Student: The site centres on a helical asparagine, flanked by acidic residues and met by both antibody chains. The target is MoaD, the small subunit of molybdopterin converting factor, from Methanonatronarchaeia: MVEVKLFATFQKIVDSSELEIEADNIMELLGELDNRYPMLGDRLFVDDELSDNELRDNVMVLKNGKNIEFLDKLDTELDEGDRVAIFPPIAGG

The starting binder is an antibody Fv: VH: QVQLQQPGSELVRPGASVKLSCKASGYTKPYLILHWVKQRPGQGLEWIGNINLKHGNTNYNEKFKRKATLTVDTSSNTAYMELSSLTSEDSAVYFCTVHGRGYWGQGTSVTVSS VL: DVVMTQTPLSLPVSLGDQASISCRSSQSLSPENGNSVVHWYLQKPGQSPKLLIYKNSKRASGVPDRFSGSGSGTDFTLKISRVEAEDLGVYFCSQESYEYMTFGGGTKLEIK

In silico complex, binder last:
């Protein structure tokens, strides 16, 4: 299980500040969020087509405090007990 | 593009079981969820349940909990629905459809006949 | 359980008319009551349902812009700005959440 924390406007879409999700990497984690919260998925992905999983500009995803852009991006591996924080675009971005 | 392949028809006897398949292809999203839907001739649509193709977790309509069993073969991205103790009320078209986007398979027509 | 009540049951039109179909949910579909969305489909005889509108208002790929969806809370509407012969058939709404799905009873769009 991976701990997921949603911030700001993402928190409003999900009636919970923290979630536990089983996933082997960031893409699978985001896919499960999309399944559970379709309106959140709208804010995460550029294309709502199931064949393209490009993340929207300035959506920020941290694994254990590290931005995945400096790791393996969406392929970043996850282990049990990892913590993932997800932030919406902020003005000035 | 997501494509859902279902066999066209099944002819079965009362009291038997049938196992329907829905093979998903053409997608990159790792946690695809498929819903199963029943439609009797000239009737509306009834939700049976769903299954996550990655880990096999299921949700069922209470009406169908004793009729339908949903499983998945993750190696082939194929979902299965087994219908048990078939009666004429089970004669219908059974669809699978993609959660969140609403793409539908072509449906399998099940005919329960003595 | 969320019940979707669809009206009208039958909608006779002339080609070129505007058509409007309503679905009402038994409870609000806002985030605090679950994260449910509404989809709209057209089903022709002998065919599977075809997606028109998903996630309340998003037009599916390849669907003409004469189709639009709107609504929130408990009231959802599908509109067709100018009905064409290819639009005839039975329209369904659905609500969908991660844990279950329910359907409206259908609306038959037919020529007067």

How should I read the comparisons?

Tutor: Structures and outcomes alike are computed, not measured, with each effect coming from a comparison of scored, predicted interfaces. Numbering is sequential along each chain. Binder residues carry HC or LC, for heavy or light chain, and unmarked residues are the target's, including that asparagine, Asn35.

Student: What happens with HC N52V in CDR-H2 and LC Y98N in CDR-L3?

Tutor: Predicted binding is far weaker. In the starting design, HC Asn52 grazes Glu32 and Asn35, while LC Tyr98 rests against Asn35 and Arg36. Losing the ring may remove support there, but the mutant has no reliable pose to inspect.

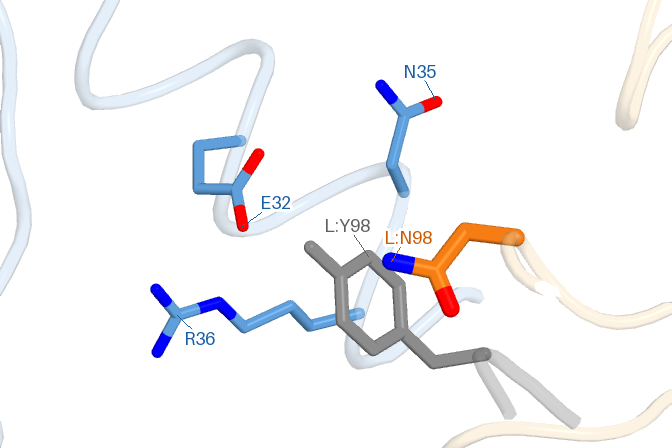
LC Y98N beside Glu32, Asn35 and Arg36, with the old side chain gray, the new one orange and target residues blue. Only one of the repeated predictions is pictured each time, with dashes for its possible hydrogen bonds; a bond that most other predictions lack is treated as absent in the text.

Student: And HC Y103L in CDR-H3 with LC Y98F?

Tutor: This mutant ranks far lower. Phenylalanine keeps the ring of LC Tyr98 without its hydroxyl, and HC Tyr103 only brushes Glu49 to begin with. The model cannot place the mutant confidently, so either replacement could be responsible.

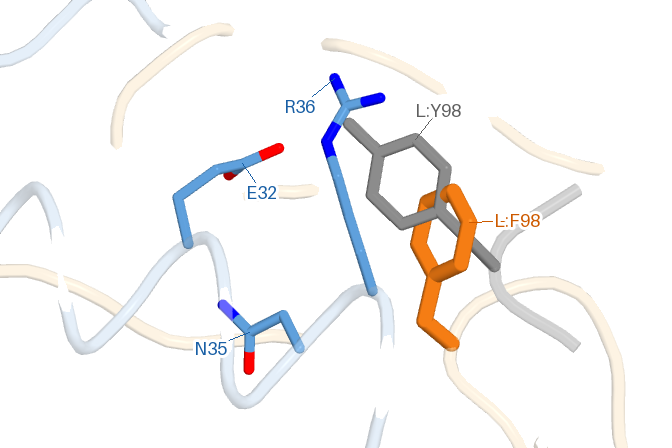
LC Y98F near Glu32, Asn35 and Arg36.

Student: What about HC H99Y in CDR-H3 with LC Y98R?

Tutor: It is a poorer predicted binder, again with an uncertain pose. HC His99 lies against Asn35 and hydrogen-bonds to its backbone, so both replacements alter neighbours of that asparagine, perhaps disturbing a close fit.

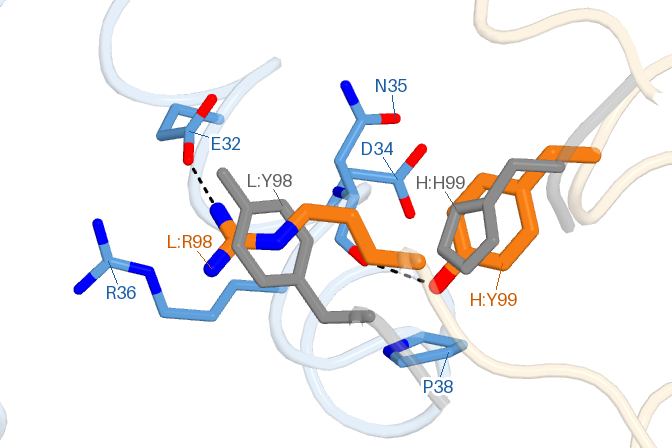
HC H99Y and LC Y98R around Glu32, Asp34, Asn35, Arg36 and Pro38.

Student: How do HC R101G in CDR-H3 and LC N35Y in CDR-L1 fare?

Tutor: The rank is essentially unchanged. Glycine gives up the arginine's hydrogen bond to the Asp48 backbone and its contacts with Glu49 and Leu50. LC Tyr35 shifts a backbone hydrogen bond from Ile13 to Val14 and leans on Val14 and Tyr37. A loss and a gain may cancel.

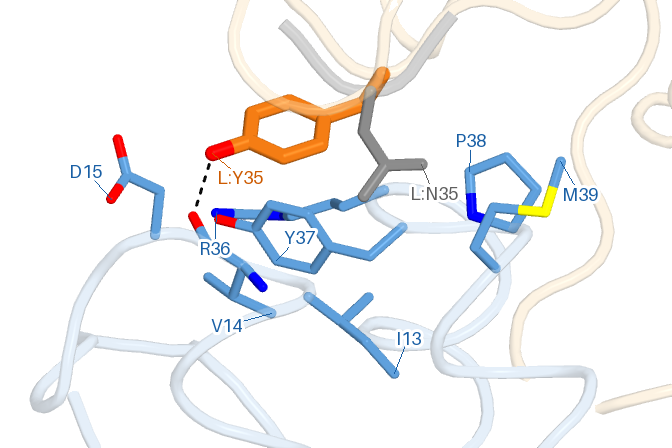
LC N35Y among Ile13, Val14, Asp15 and Tyr37.

Student: And HC V98H in CDR-H3 with LC K55L in CDR-L2?

Tutor: The modelled interface holds about level. Leucine loses the lysine's salt bridge to Asp48 and hydrogen bond to the Pro38 backbone, but nestles against Pro38, Met39 and Asp42, which may compensate. HC position 98 loses only a faint touch on Leu50.

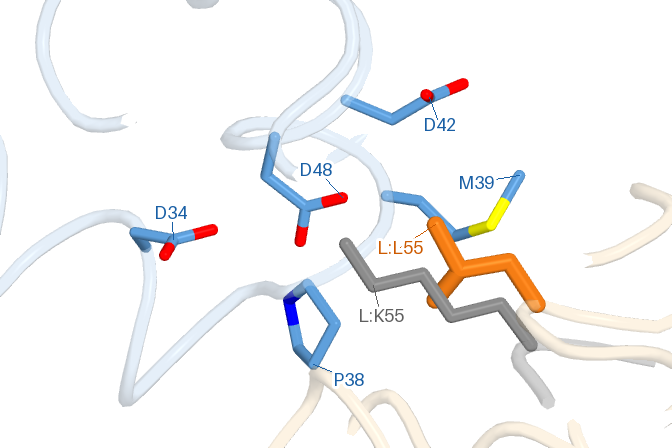
LC K55L near Pro38, Met39, Asp42 and Asp48.

Student: What of HC K54H in CDR-H2 with LC K55V?

Tutor: That mutant is inferior by the score. HC Lys54's salt bridge to Glu28 disappears, and LC Val55 reaches only Met39. Since leucine is tolerated at LC position 55, I suspect valine's shorter reach, the lost HC charge, or both.

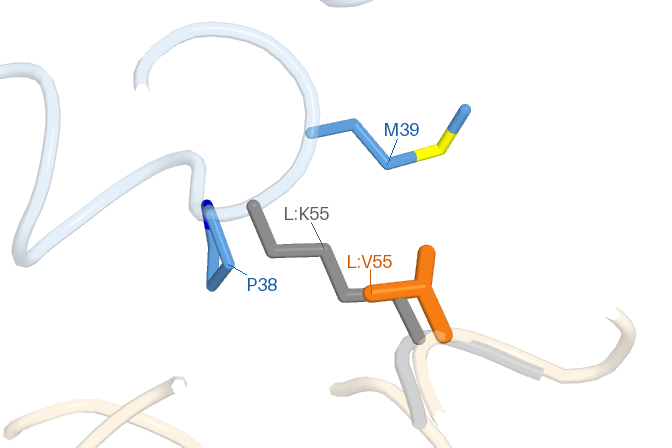
LC K55V by Pro38 and Met39, with the old binder overlaid on the new pose.

Student: How about HC Y27N in CDR-H1 with HC H55R in CDR-H2?

Tutor: Predicted binding is stronger, and this becomes the current lead, carrying both replacements forward. HC Asn27 hydrogen-bonds to Asp52, where tyrosine only skims Leu50. HC Arg55 trades histidine's slight contact with Glu32 for salt bridges to Glu22, Asp24 and Glu28. A long, positive side chain suits that acidic cluster, though the credit cannot be divided.

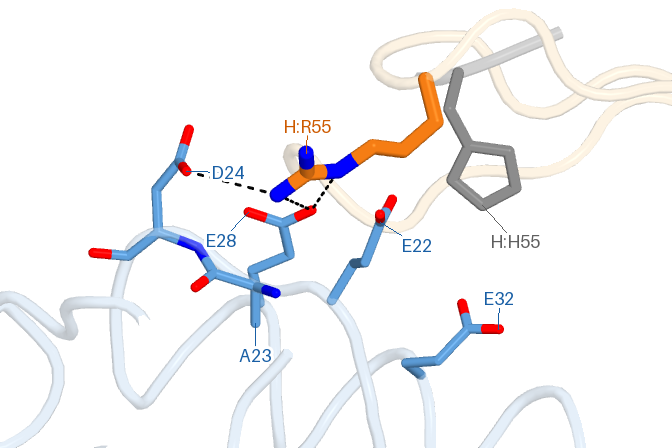
HC H55R with Glu22, Asp24, Glu28 and Glu32.

Student: From there, what do HC Y31Q in CDR-H1 and HC R55Y do?

Tutor: The modelled interface deteriorates sharply, and no dependable pose emerges. In the current lead, HC Tyr31 covers Gly31 and hydrogen-bonds through its backbone to Asn35. Removing that ring along with the charge facing the acidic cluster plausibly costs too much.

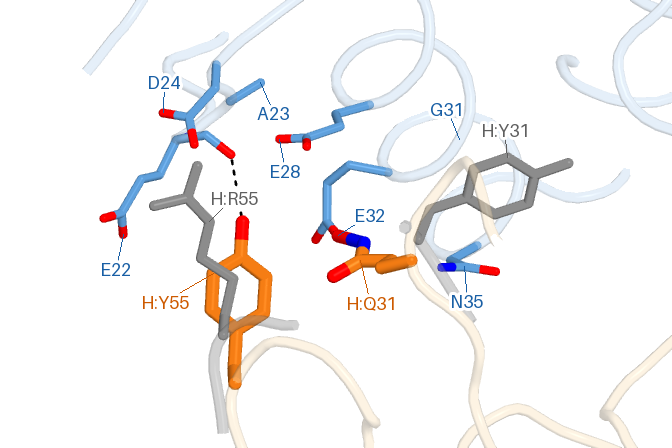
HC Y31Q and R55Y near Glu22, Asp24, Glu28, Gly31 and Asn35.

Student: And HC R55Q with LC N33D in CDR-L1?

Tutor: It ranks lower. Neutral glutamine hardly reaches Glu22, and the arginine's salt bridges are gone. LC position 33 stays marginal near Ile13 either way, so the missing positive charge is the likelier cause.

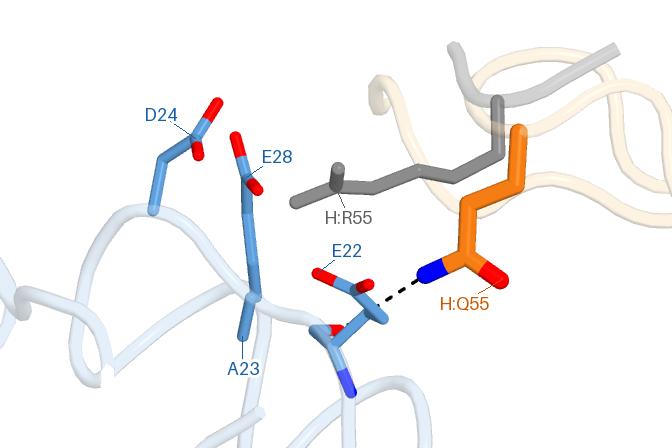
HC R55Q facing Glu22, Asp24 and Glu28.

Student: What comes of HC N27H with LC Y98H?

Tutor: Predicted binding weakens. HC His27 loses the hydrogen bond to Asp52 and merely grazes Ser51. LC His98 still meets Asn35 and Arg36 but lacks the hydrogen bond to Glu32 that tyrosine makes in the current lead. Either loss could matter.

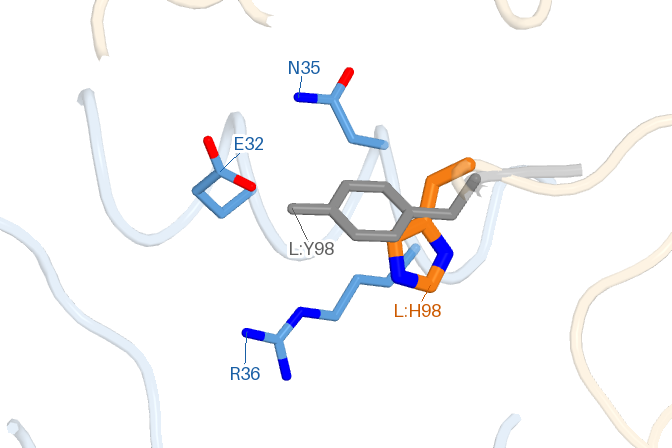
LC Y98H beside Glu32, Asn35 and Arg36.

Student: What about LC G34F in CDR-L1 with LC Y54H in the framework?

Tutor: The score hardly distinguishes it from the current lead. LC Gly34 sits loosely by Ile13 and Arg36 through Met39, and LC Tyr54 just brushes Asp47. Neither new side chain engages the target steadily, so little seems gained or lost.

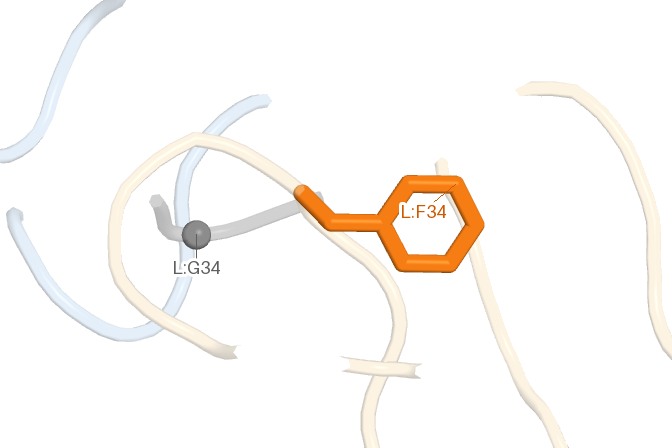
LC G34F, with the old binder overlaid on the new pose and no target residue close enough to draw.

Student: And HC Y31N with HC I33Y, both in CDR-H1?

Tutor: It is a comparable predicted binder. HC Asn31 keeps the Gly31 contact and the backbone hydrogen bond to Asn35, adding a bond to the Glu28 backbone. HC Tyr33 lies against Asn35 as isoleucine does. Those preserved contacts may explain the tolerance.

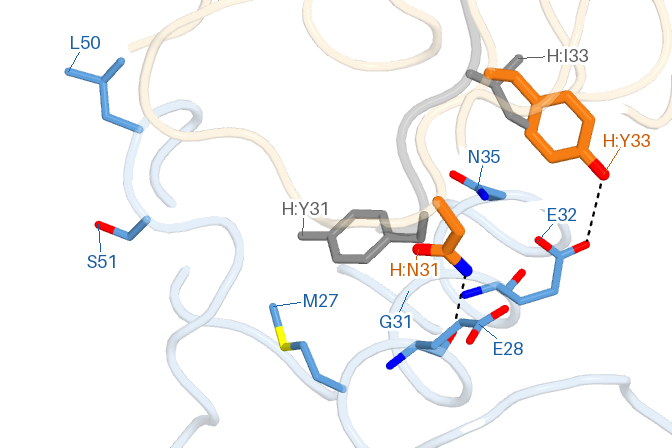
HC Y31N and I33Y along Glu28, Gly31, Glu32 and Asn35.

Student: How does HC K54S with LC N35L compare?

Tutor: The mutant is inferior by the score. Short, neutral serine cannot reproduce the lysine's salt bridges to Asp24 and Glu28. LC Leu35 loses only light contact with Arg36 and Tyr37, which points toward the lysine.

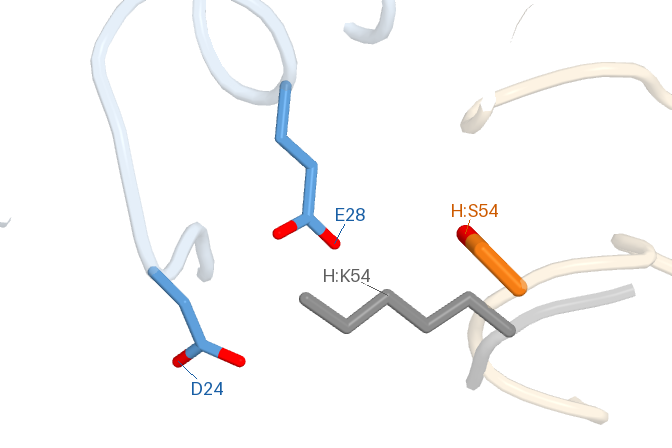
HC K54S opposite Asp24 and Glu28.

Student: And the reversion HC N27Y, with LC E32D in CDR-L1?

Tutor: The modelled interface deteriorates. The hydrogen bond to Asp52 goes, and shortening LC Glu32 ends its faint contact with Lys12 and Ile13. That fits a role for HC Asn27, although a salt bridge from LC Lys55 to Asp34 also disappears.

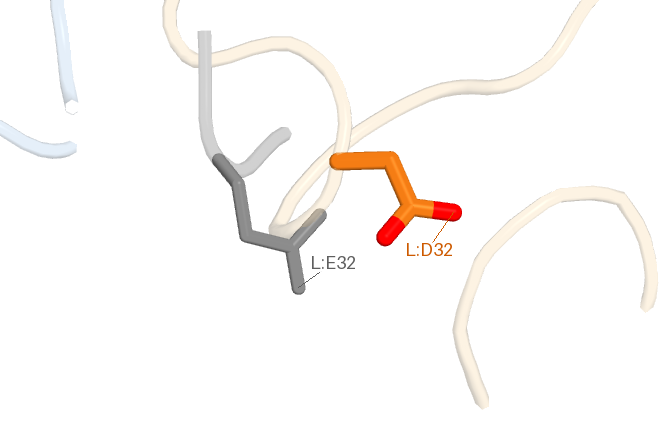
LC E32D, with no target residue near enough to show.

Student: What do HC Y31L and LC G34M give?

Tutor: A poorer predicted binder. HC Leu31 keeps the backbone bond to Asn35 but moves from Gly31 to Glu28 and Glu32, while LC Met34 gains contact with Ile13 and Met39. Leucine may suit those acids badly, but the contacts don't clearly explain the drop.

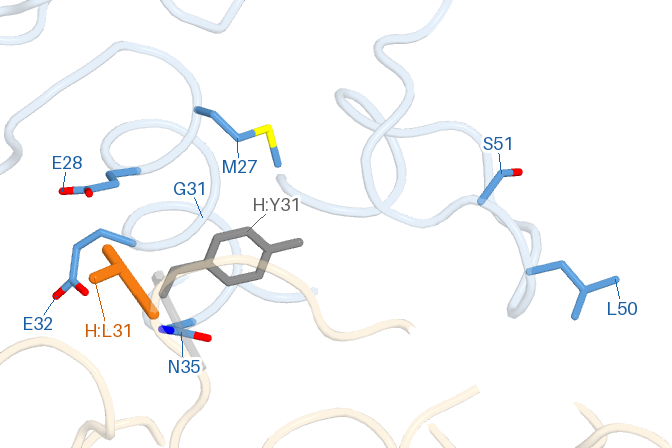
HC Y31L among Glu28, Gly31, Glu32 and Asn35.

Student: How about HC K54Y with LC N33F?

Tutor: This ranks lower. HC Tyr54 still touches Glu28 but forms no salt bridges, and LC Phe33 finds no lasting partner. Alongside the histidine and serine mutants, this suggests that HC position 54 needs charge more than bulk.

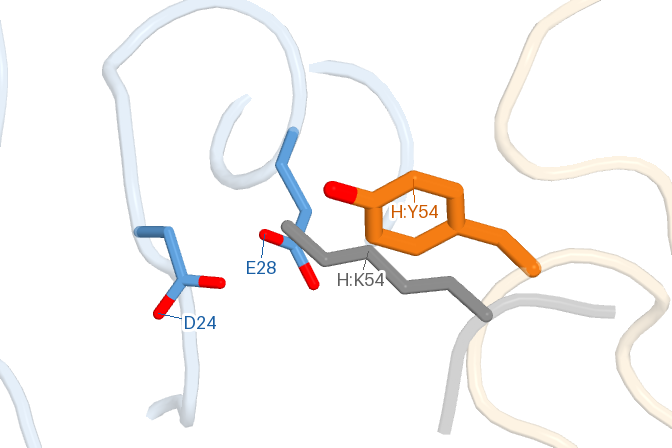
HC K54Y next to Asp24 and Glu28.

Student: And HC K29F in CDR-H1 with LC Y98R?

Tutor: Predicted binding is much weaker. The lysine hydrogen-bonds to the Ser51 backbone and touches Asn53, whereas phenylalanine lies against Met27 and Glu28. LC Arg98 gains a salt bridge to Glu32 but sits near the like charge of Arg36. HC Tyr31 and HC Ile33 both lose hold of Asn35, so disruption at the centre may outweigh the new bridge.

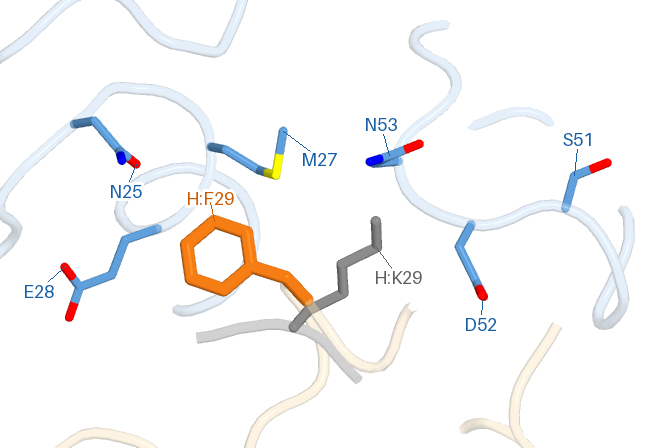
HC K29F near Met27, Glu28, Ser51 and Asn53.

Student: What happens with LC N35Y and LC N56F in CDR-L2?

Tutor: The mutant is superior by the score and becomes the current lead. LC Tyr35 spreads across Val14, Asp15 and Tyr37, where asparagine only grazes Arg36 and Tyr37. LC Phe56 reaches Met39 from a previously idle position. Both rings plausibly bury more nonpolar surface, but neither is isolated, and LC N35Y paired with HC R101G leaves the rank level.

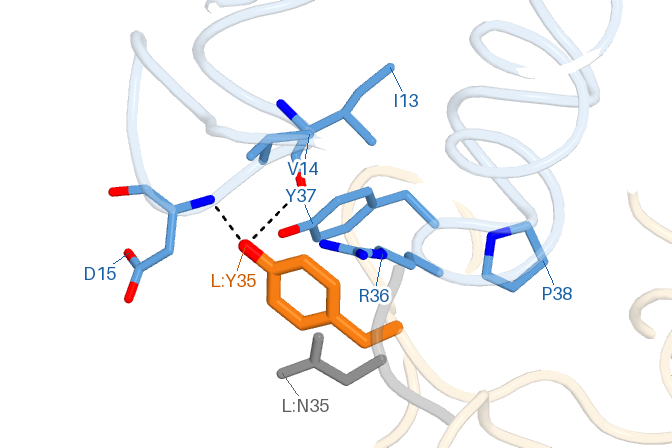
LC N35Y beside Val14, Asp15 and Tyr37.

Student: Which design is best overall?

Tutor: That one, carrying HC Y27N, HC H55R, LC N35Y and LC N56F. It ranks far higher than the start, with a moderately confident predicted interface, and its sequence is: VH: QVQLQQPGSELVRPGASVKLSCKASGNTKPYLILHWVKQRPGQGLEWIGNINLKRGNTNYNEKFKRKATLTVDTSSNTAYMELSSLTSEDSAVYFCTVHGRGYWGQGTSVTVSS VL: DVVMTQTPLSLPVSLGDQASISCRSSQSLSPENGYSVVHWYLQKPGQSPKLLIYKFSKRASGVPDRFSGSGSGTDFTLKISRVEAEDLGVYFCSQESYEYMTFGGGTKLEIK

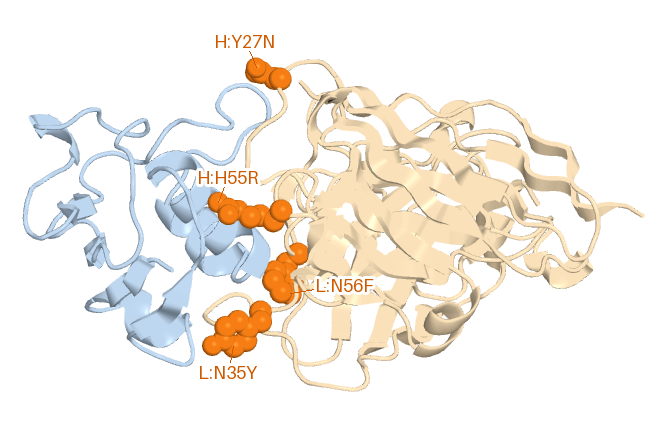
The whole final complex, with the target pale blue, the binder pale orange and side chains that differ from the start as orange spheres.

Student: So what does this target want from a binder?

Tutor: The predictions favor long, positive side chains at HC positions 54 and 55, facing Glu22, Asp24 and Glu28. They favor enclosing Asn35 with HC His99, LC Tyr98, a bulky residue at HC position 33 and the backbone of HC position 31. They also favor aromatic rings at LC positions 35 and 56, toward Val14, Tyr37 and Met39. Asparagine is preferred at HC position 27, though its bond to Asp52 is not among the final contacts.

Every replacement comes paired, so single assignments remain inferences. Still, the predictions advise against removing the charges facing the acidic cluster, replacing LC Tyr98, or relying on added bulk where the target is out of reach.